A protein surface rich in leucine, valine and phenylalanine poses a problem of fit: a partner must cover the nonpolar side chains while accommodating the polar groups among them. The site considered here, on a putative Fis-like DNA-binding protein from Gammaproteobacteria, was such a surface, spread over several helices and a loop.

The target sequence was: MTTEKNPVQPRPLRESAKESITHFFEQLDGATCTDLHALVLAQVEEPLFRAVMQETCGNQSKAAAILGLNRGTLRKKLRQYHLI

The starting design, a 71-residue minibinder, was: SLNESEEEKLAKILRPVAISLVKKYKEPAKKNGMEMSEWGKRLLAEAMFGAIAGLGLSPEIIEEIIPEAFS

Modelled complex:
């Protein structure tokens, strides 16, 4: 449940999000779903993996099981987001 | 914040993106046949809500998009 104002939004994204969205709409006919997918994926995966690692006290095997990923895939993503 | 026209355009684009993101975790690597737990699904939905709200889409529209992506 979000608070009344913007409880769990990434702070750097808020101001750059306005600029990014405006720029994105200017390029909308030339933009692909891949660009927006990559943006949203990064904004989703990092907090998701951070939360699961916190809940599992750093146990990668348990984190992978919760997410339905094999451990190698999870470890690669954790390194990508500098969580390990 | 987004005007109505920008919000409609963003929502139209984000529906298939949300579906694709959920598919990424519903269809784990073919080699393993892995499947996300109910707790993992809830964490993914919360993270998706936060990320999409951060782009400026209204909660009412997000509450339509995310459950649809999991259906």
């Amino acid at each position: 449940m979000t608070t009344e104002k913007n409880p769990v939004q990434p702070r750097p994204l808020r101001e750059s999000a306005k600029e990014s969205i405006t720029h994105f709409f200017e390029q909308l006919d030339g933009a692909t779903c891949t660009d927006l997918h990559a943006l949203v994926l990064a904004q989703v995966e990092e907090p998701l993996f951070r939360a699961v690692m916190q809940e599992t006290c750093g146990n990668q095997s348990k984190a992978a099981a919760i997410l339905g990923l094999n451990r190698g895939t999870l470890r690669k993503k954790l390194r990508q987001y500098h969580l390990i | 914040s987004l005007n109505e026209s920008e919000e409609e355009k963003l929502a139209k684009i984000l529906r298939p993106v949300a579906i694709s993101l959920v598919k990424k975790y519903k269809e784990p690597a073919k080699k393993n046949g892995m499947e996300m737990s109910e707790w993992g699904k809830r964490l993914l939905a919360e993270a998706m809500f936060g990320a999409i709200a951060g782009l400026g889409l209204s909660p009412e529209i997000i509450e339509e998009i995310i459950p649809e992506a999991f259906s």

The binder met the target with its first two helices and the loop between them. All structures and binding outcomes were computed from modelled interfaces, not measured. Each round began from the best design so far, called the parent sequence.

In the first round, leucine in place of both Tyr25 and Ala69 was predicted to make the binder hold the target less strongly. Tyr25 had hydrogen-bonded to target Glu45 and rested against Leu48 and Leu69, whereas binder Ala69, in the third helix, had no lasting contact. The variant could not be placed reliably. Loss of the tyrosine was a plausible cause, but the mutations were not separated.

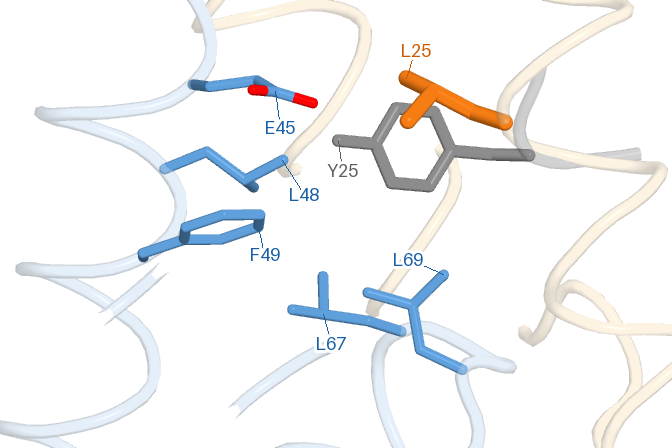
Leucine (orange) in place of Tyr25 (gray), overlaid on the parent pose, with target Glu45, Leu48 and Leu69 in blue. These views use one predicted model apiece and draw its polar contacts as dashes; some don't hold up in repeat predictions, and the text doesn't count them.

Methionine in place of Ser37 left a weaker predicted binder. This loop serine had bonded to the backbone of target Ile66 through both its own backbone and its hydroxyl. No dependable pose emerged, but methionine's lack of a hydroxyl may have mattered.

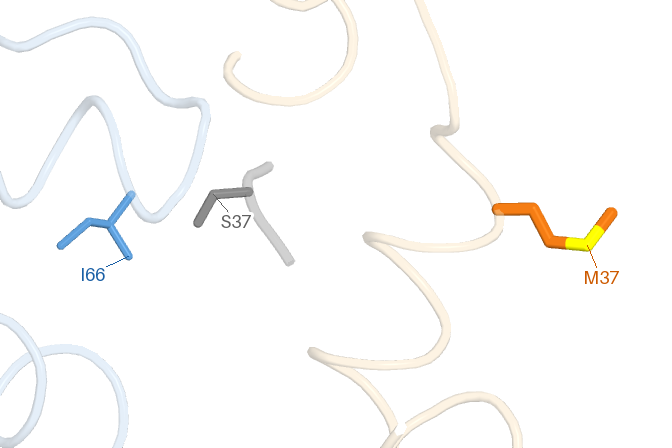
Methionine in place of Ser37, overlaid on the parent pose beside target Ile66.

For the variant with histidine in place of Leu21, the modelled interface bound worse. The leucine, in the first helix, had lain against target Leu41. The new arrangement was uncertain, though a polar ring probably suited that nonpolar neighbour poorly.

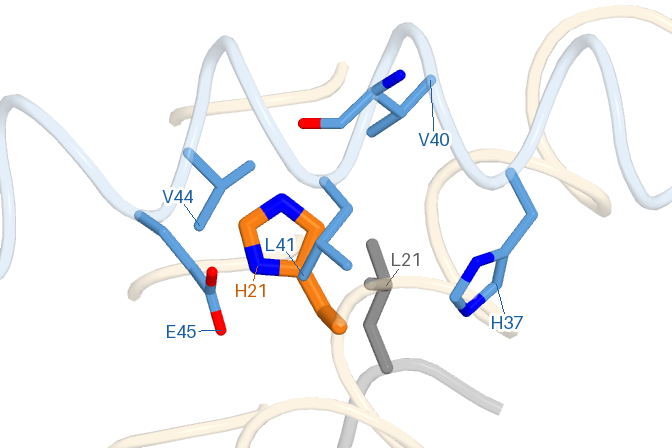
Histidine in place of Leu21, overlaid on the parent pose near target His37, Leu41 and Val44.

Introduced next, glycine in place of Asn32 was a setback for predicted binding. Asn32 had no consistent target partner and the variant had no settled pose, so contacts did not explain the result. Glycine's flexibility may have loosened the first helix.

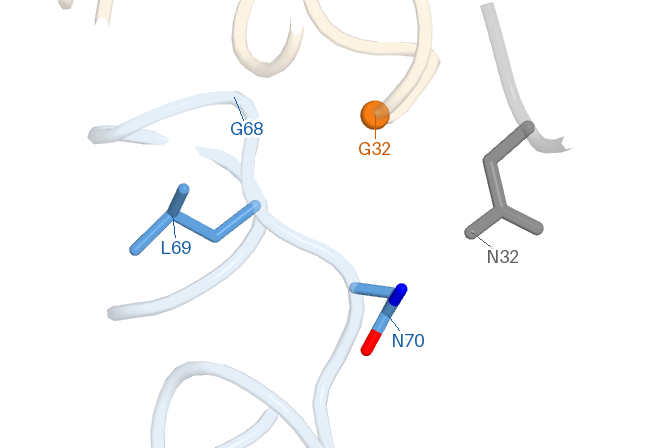
Glycine in place of Asn32, overlaid on the parent pose near target Gly68, Leu69 and Asn70.

With tyrosine in place of Leu10, the modelled binder appeared to bind less tightly. This first-helix leucine had leaned on target Phe25. The variant's placement was unclear, but a ring tipped with a hydroxyl may have been hard to accommodate there.

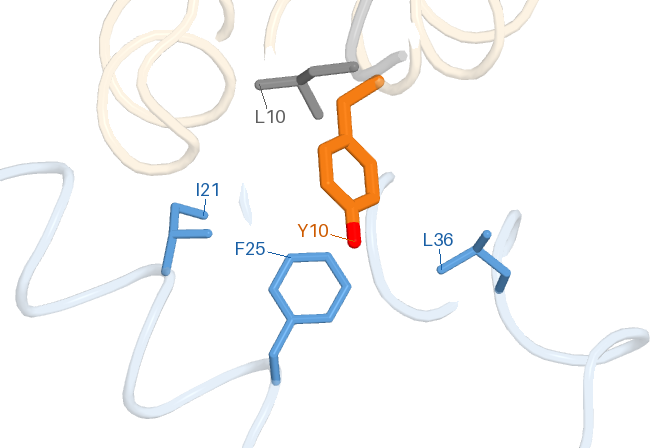
Tyrosine in place of Leu10, with target Ile21, Phe25 and Leu36.

With valine in place of Asn32, predicted binding was weaker than for the parent sequence. There was neither a steady old contact nor a trustworthy new pose to interpret. Valine branches close to the backbone and, like glycine, may have suited this end of the helix less well than asparagine.

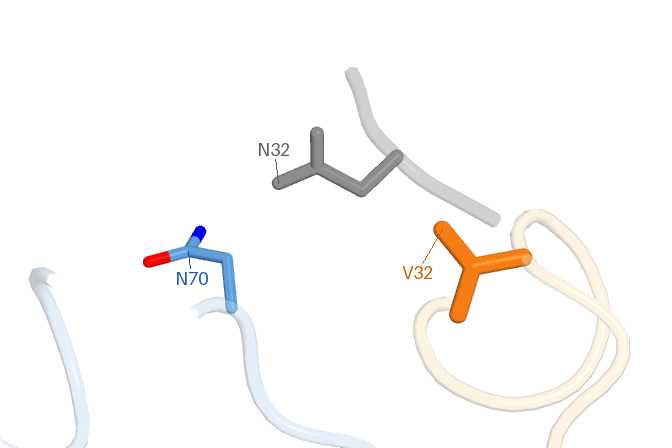
Valine in place of Asn32, overlaid on the parent pose near target Asn70.

Given glutamate in place of Pro28, the binder was predicted to bind far more strongly. Proline had made no regular contact, whereas glutamate lay against target Leu69, and binder Asn32 gained a hydrogen bond to the backbone of target Gly68. Binder Lys9 and Leu44 lost touch with target Phe25 and Leu48, respectively. Proline cannot donate a helical hydrogen bond, so a long, helix-favoring residue probably both steadied the first helix and reached the target loop. The mutation was carried forward.

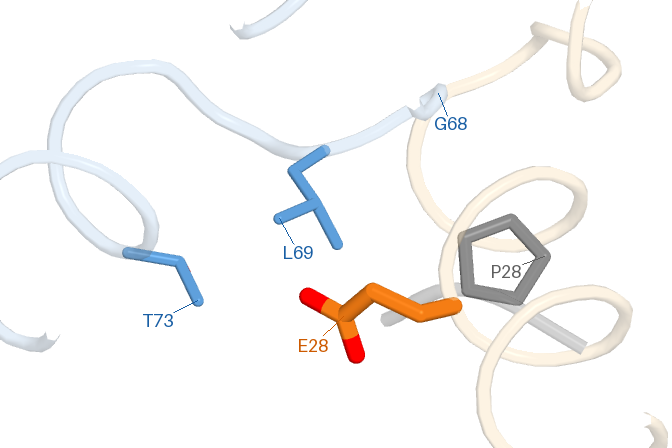
Glutamate in place of Pro28, with the old binder overlaid on the new pose near target Gly68, Leu69 and Thr73.

Glutamate in place of Leu21 made this new parent a far weaker binder in the prediction. The side chain still touched target Leu41 but exchanged packing on Val44 for a hydrogen bond to His37. Binder Val17 also left target Val40, and binder Lys24 lost a salt bridge to target Glu45. Together with the histidine result, this suggested that position 21 needed a nonpolar side chain.

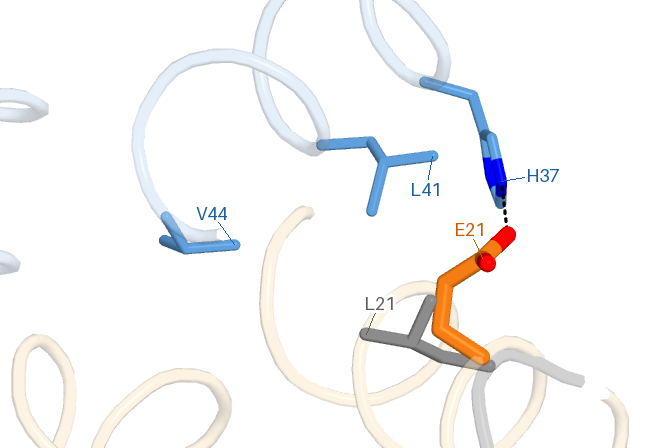
Glutamate in place of Leu21, with target His37, Leu41 and Val44.

For the variant with lysine in place of Pro67, the computed interface bound better. Neither residue steadily touched the target from the third helix, but the pose shifted: binder Leu10 met target Ile21, and binder Leu44 regained target Leu48. The benefit was presumably indirect, perhaps from a more regular helix. Lys67 joined Glu28 in the parent sequence.

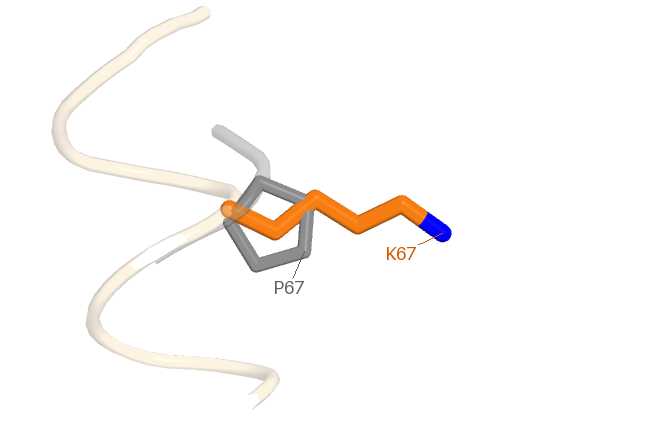
Lysine in place of Pro67, with no target residue near enough to be drawn.

Threonine in place of Ala29 was a large setback for predicted binding. Both residues sat against target Gly68, while binder Val17 gained target Leu36 and binder Leu10 lost target Ile21. Packing against glycine means approaching the backbone closely, so there may have been too little room for a branched side chain.

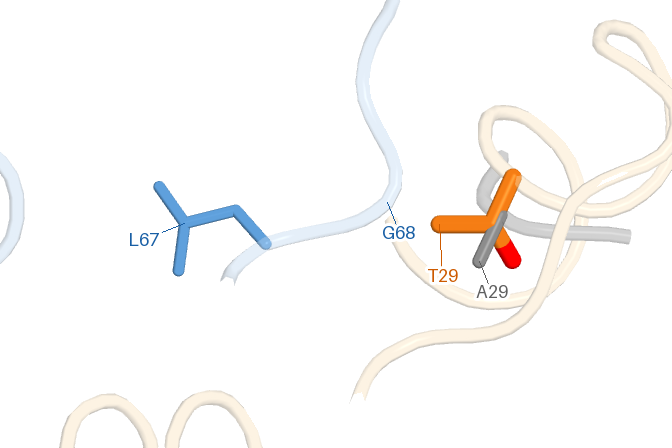
Threonine in place of Ala29, with target Leu67 and Gly68.

With arginine in place of Tyr25, the modelled binder appeared to bind much less tightly. Arginine formed a salt bridge with target Glu45, but it gave up the ring's packing on Glu45, Leu48 and Leu69 and brought positive charge near target Lys77. The ion pair apparently could not repay the lost packing and added repulsion.

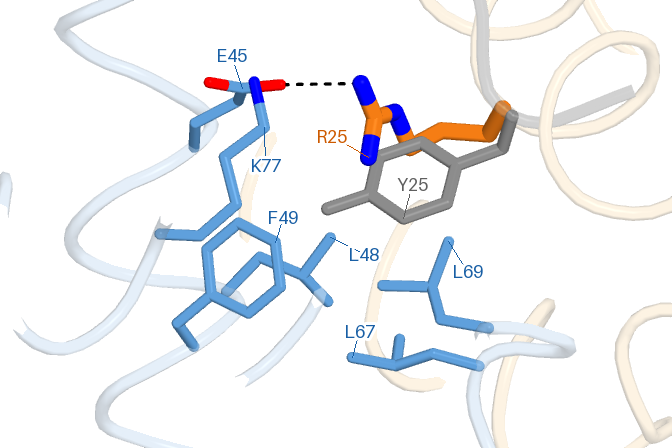
Arginine in place of Tyr25, with target Glu45, Leu48, Leu69 and Lys77.

With phenylalanine in place of Leu10, predicted binding was about the same as for the parent sequence. The ring kept target Ile21 but lost Phe24, while binder Val17 and Leu43 picked up target Leu36 and Glu55, respectively. An aromatic ring was thus tolerated, which hinted that tyrosine's hydroxyl had been the earlier difficulty, although the parents differed. Leucine was retained.

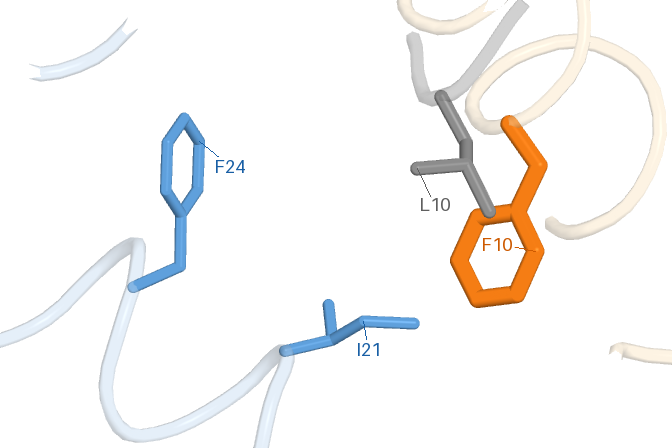
Phenylalanine in place of Leu10, with target Ile21 and Phe24.

Given methionine in place of Ser37 and phenylalanine in place of Leu43, the binder was expected to bind less strongly. In the second helix, Phe43 added target Ala51 and Glu55 to leucine's contact with Val52. Met37 touched target Ala65 and Ile66 and kept the bond between backbones, but serine's additional hydrogen bond was gone. That loss echoed the earlier methionine result, although the phenylalanine's own effect remained unknown.

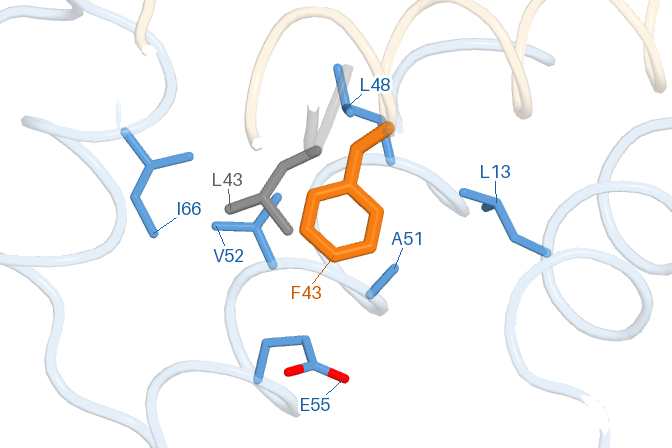
Phenylalanine in place of Leu43, with target Ala51, Val52 and Glu55.

Proline in place of Leu10, together with alanine in place of Glu28, left a far weaker predicted binder. Leu10 had covered target Ile21 and Phe24, and Glu28 had reached target Leu69. The variant found no reliable pose. Proline may have disrupted the first helix and alanine may have been too short, but neither could be blamed alone.

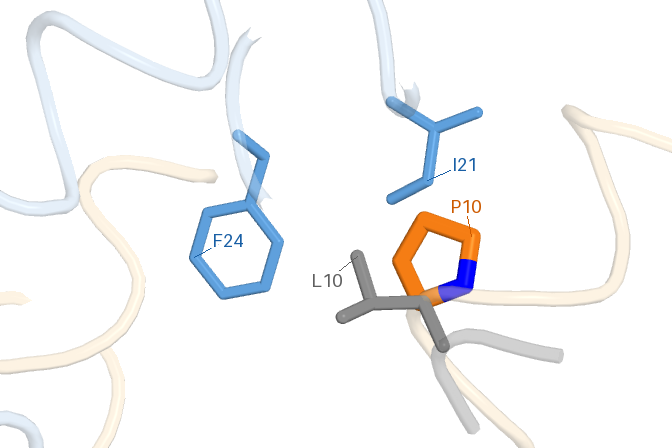
Proline in place of Leu10, overlaid on the parent pose near target Ile21 and Phe24.

For the variant with valine in place of Leu44, the modelled interface bound far worse. Valine still touched target Leu48, and only the contact of binder Leu10 with target Ile21 disappeared, which hardly explained so large an effect. The shorter side chain may have packed less snugly or weakened the second helix.

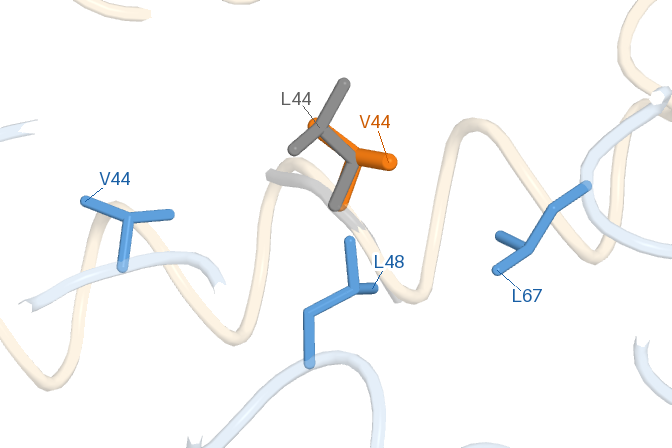
Valine in place of Leu44, with target Val44, Leu48 and Leu67.

Asparagine in place of Glu28 was a severe setback for computed binding. Where glutamate had rested on target Leu69, asparagine only grazed Gly68 and Leu69. Merely avoiding proline therefore seemed insufficient, and glutamate's length or its preference for helices probably counted too.

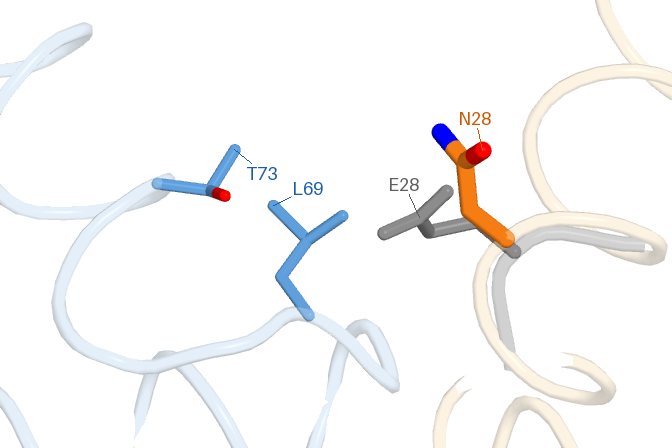
Asparagine in place of Glu28, with target Leu69 and Thr73.

With phenylalanine in place of both Val17 and Ile52, the modelled binder appeared to bind more tightly. Phe17 kept valine's contacts with target His37 and Val40 and extended to Leu41 and Val44. Binder Phe52 just brushed target Val40 and Val44, where isoleucine had made no steady contact. Binder Ser20 lost its hydrogen bond to target His37, and binder Leu10 and Tyr25 stopped packing against target Ile21 and Glu45, respectively. Broader nonpolar coverage probably outweighed these losses, though neither mutation was tested alone. Both were kept.

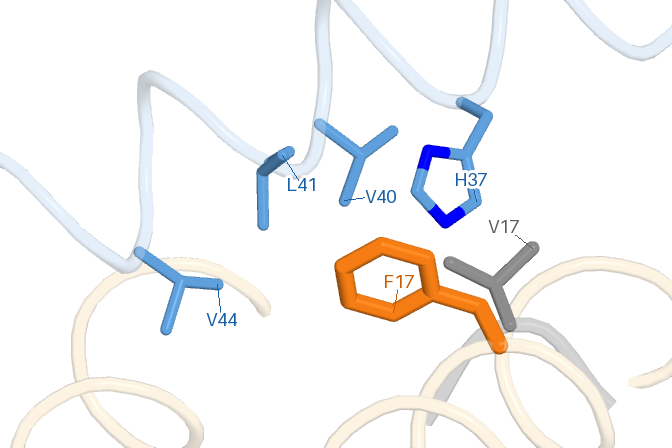
Phenylalanine in place of Val17, with target His37, Val40, Leu41 and Val44.

With serine in place of Leu44 and leucine in place of Ala51, predicted binding was far weaker than for the parent sequence. Leu44 had met target Leu48, and Ala51 had fitted against target Gln43 and Val44. The variant could not be positioned with confidence. Lost nonpolar packing at one position, crowding at the other, or both could have been responsible.

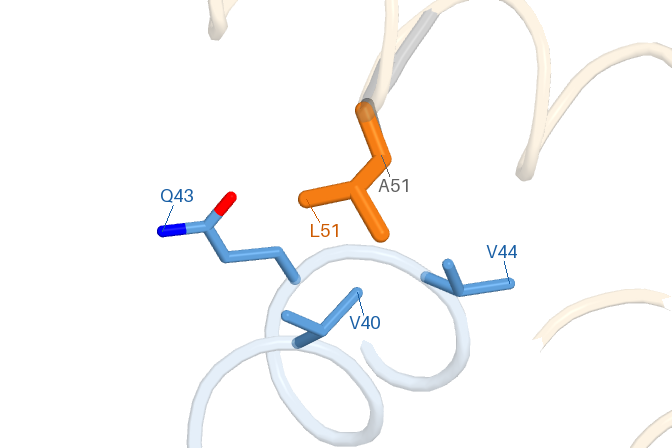
Leucine in place of Ala51, overlaid on the parent pose near target Val40, Gln43 and Val44.

The best design overall carried Phe17, Glu28, Phe52 and Lys67. Its interface was modelled with confidence, and it was predicted to bind far better than the starting design.

Its sequence was: SLNESEEEKLAKILRPFAISLVKKYKEEAKKNGMEMSEWGKRLLAEAMFGAFAGLGLSPEIIEEIIKEAFS

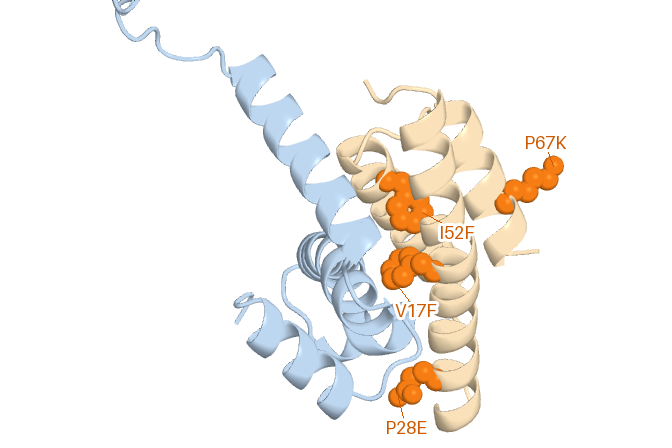
The final complex, with the target pale blue, the binder pale orange and the side chains that differ from the start as orange spheres.

The predictions favored a nonpolar binder face along the target's helices: leucine or phenylalanine at position 10, leucine at 21 against target Leu41 and Val44, leucine at 44 against target Leu48, and phenylalanines at 17 and 52, taken as a pair. Toward the target's loop, they favored binder Tyr25 for its combined packing and hydrogen bond, a long, helix-forming glutamate at 28, and a small alanine at 29. Binder Asn32 and Ser37 supplied hydrogen bonds to the target backbone at Gly68 and Ile66.

The predictions disfavored proline at binder positions 28 and 67, polar residues at 21, arginine at 25, shorter side chains at 28 and 44, branching at 29, and methionine at 37. At positions 21 and 25, a new hydrogen bond or salt bridge was predicted to be a poor exchange for nonpolar packing.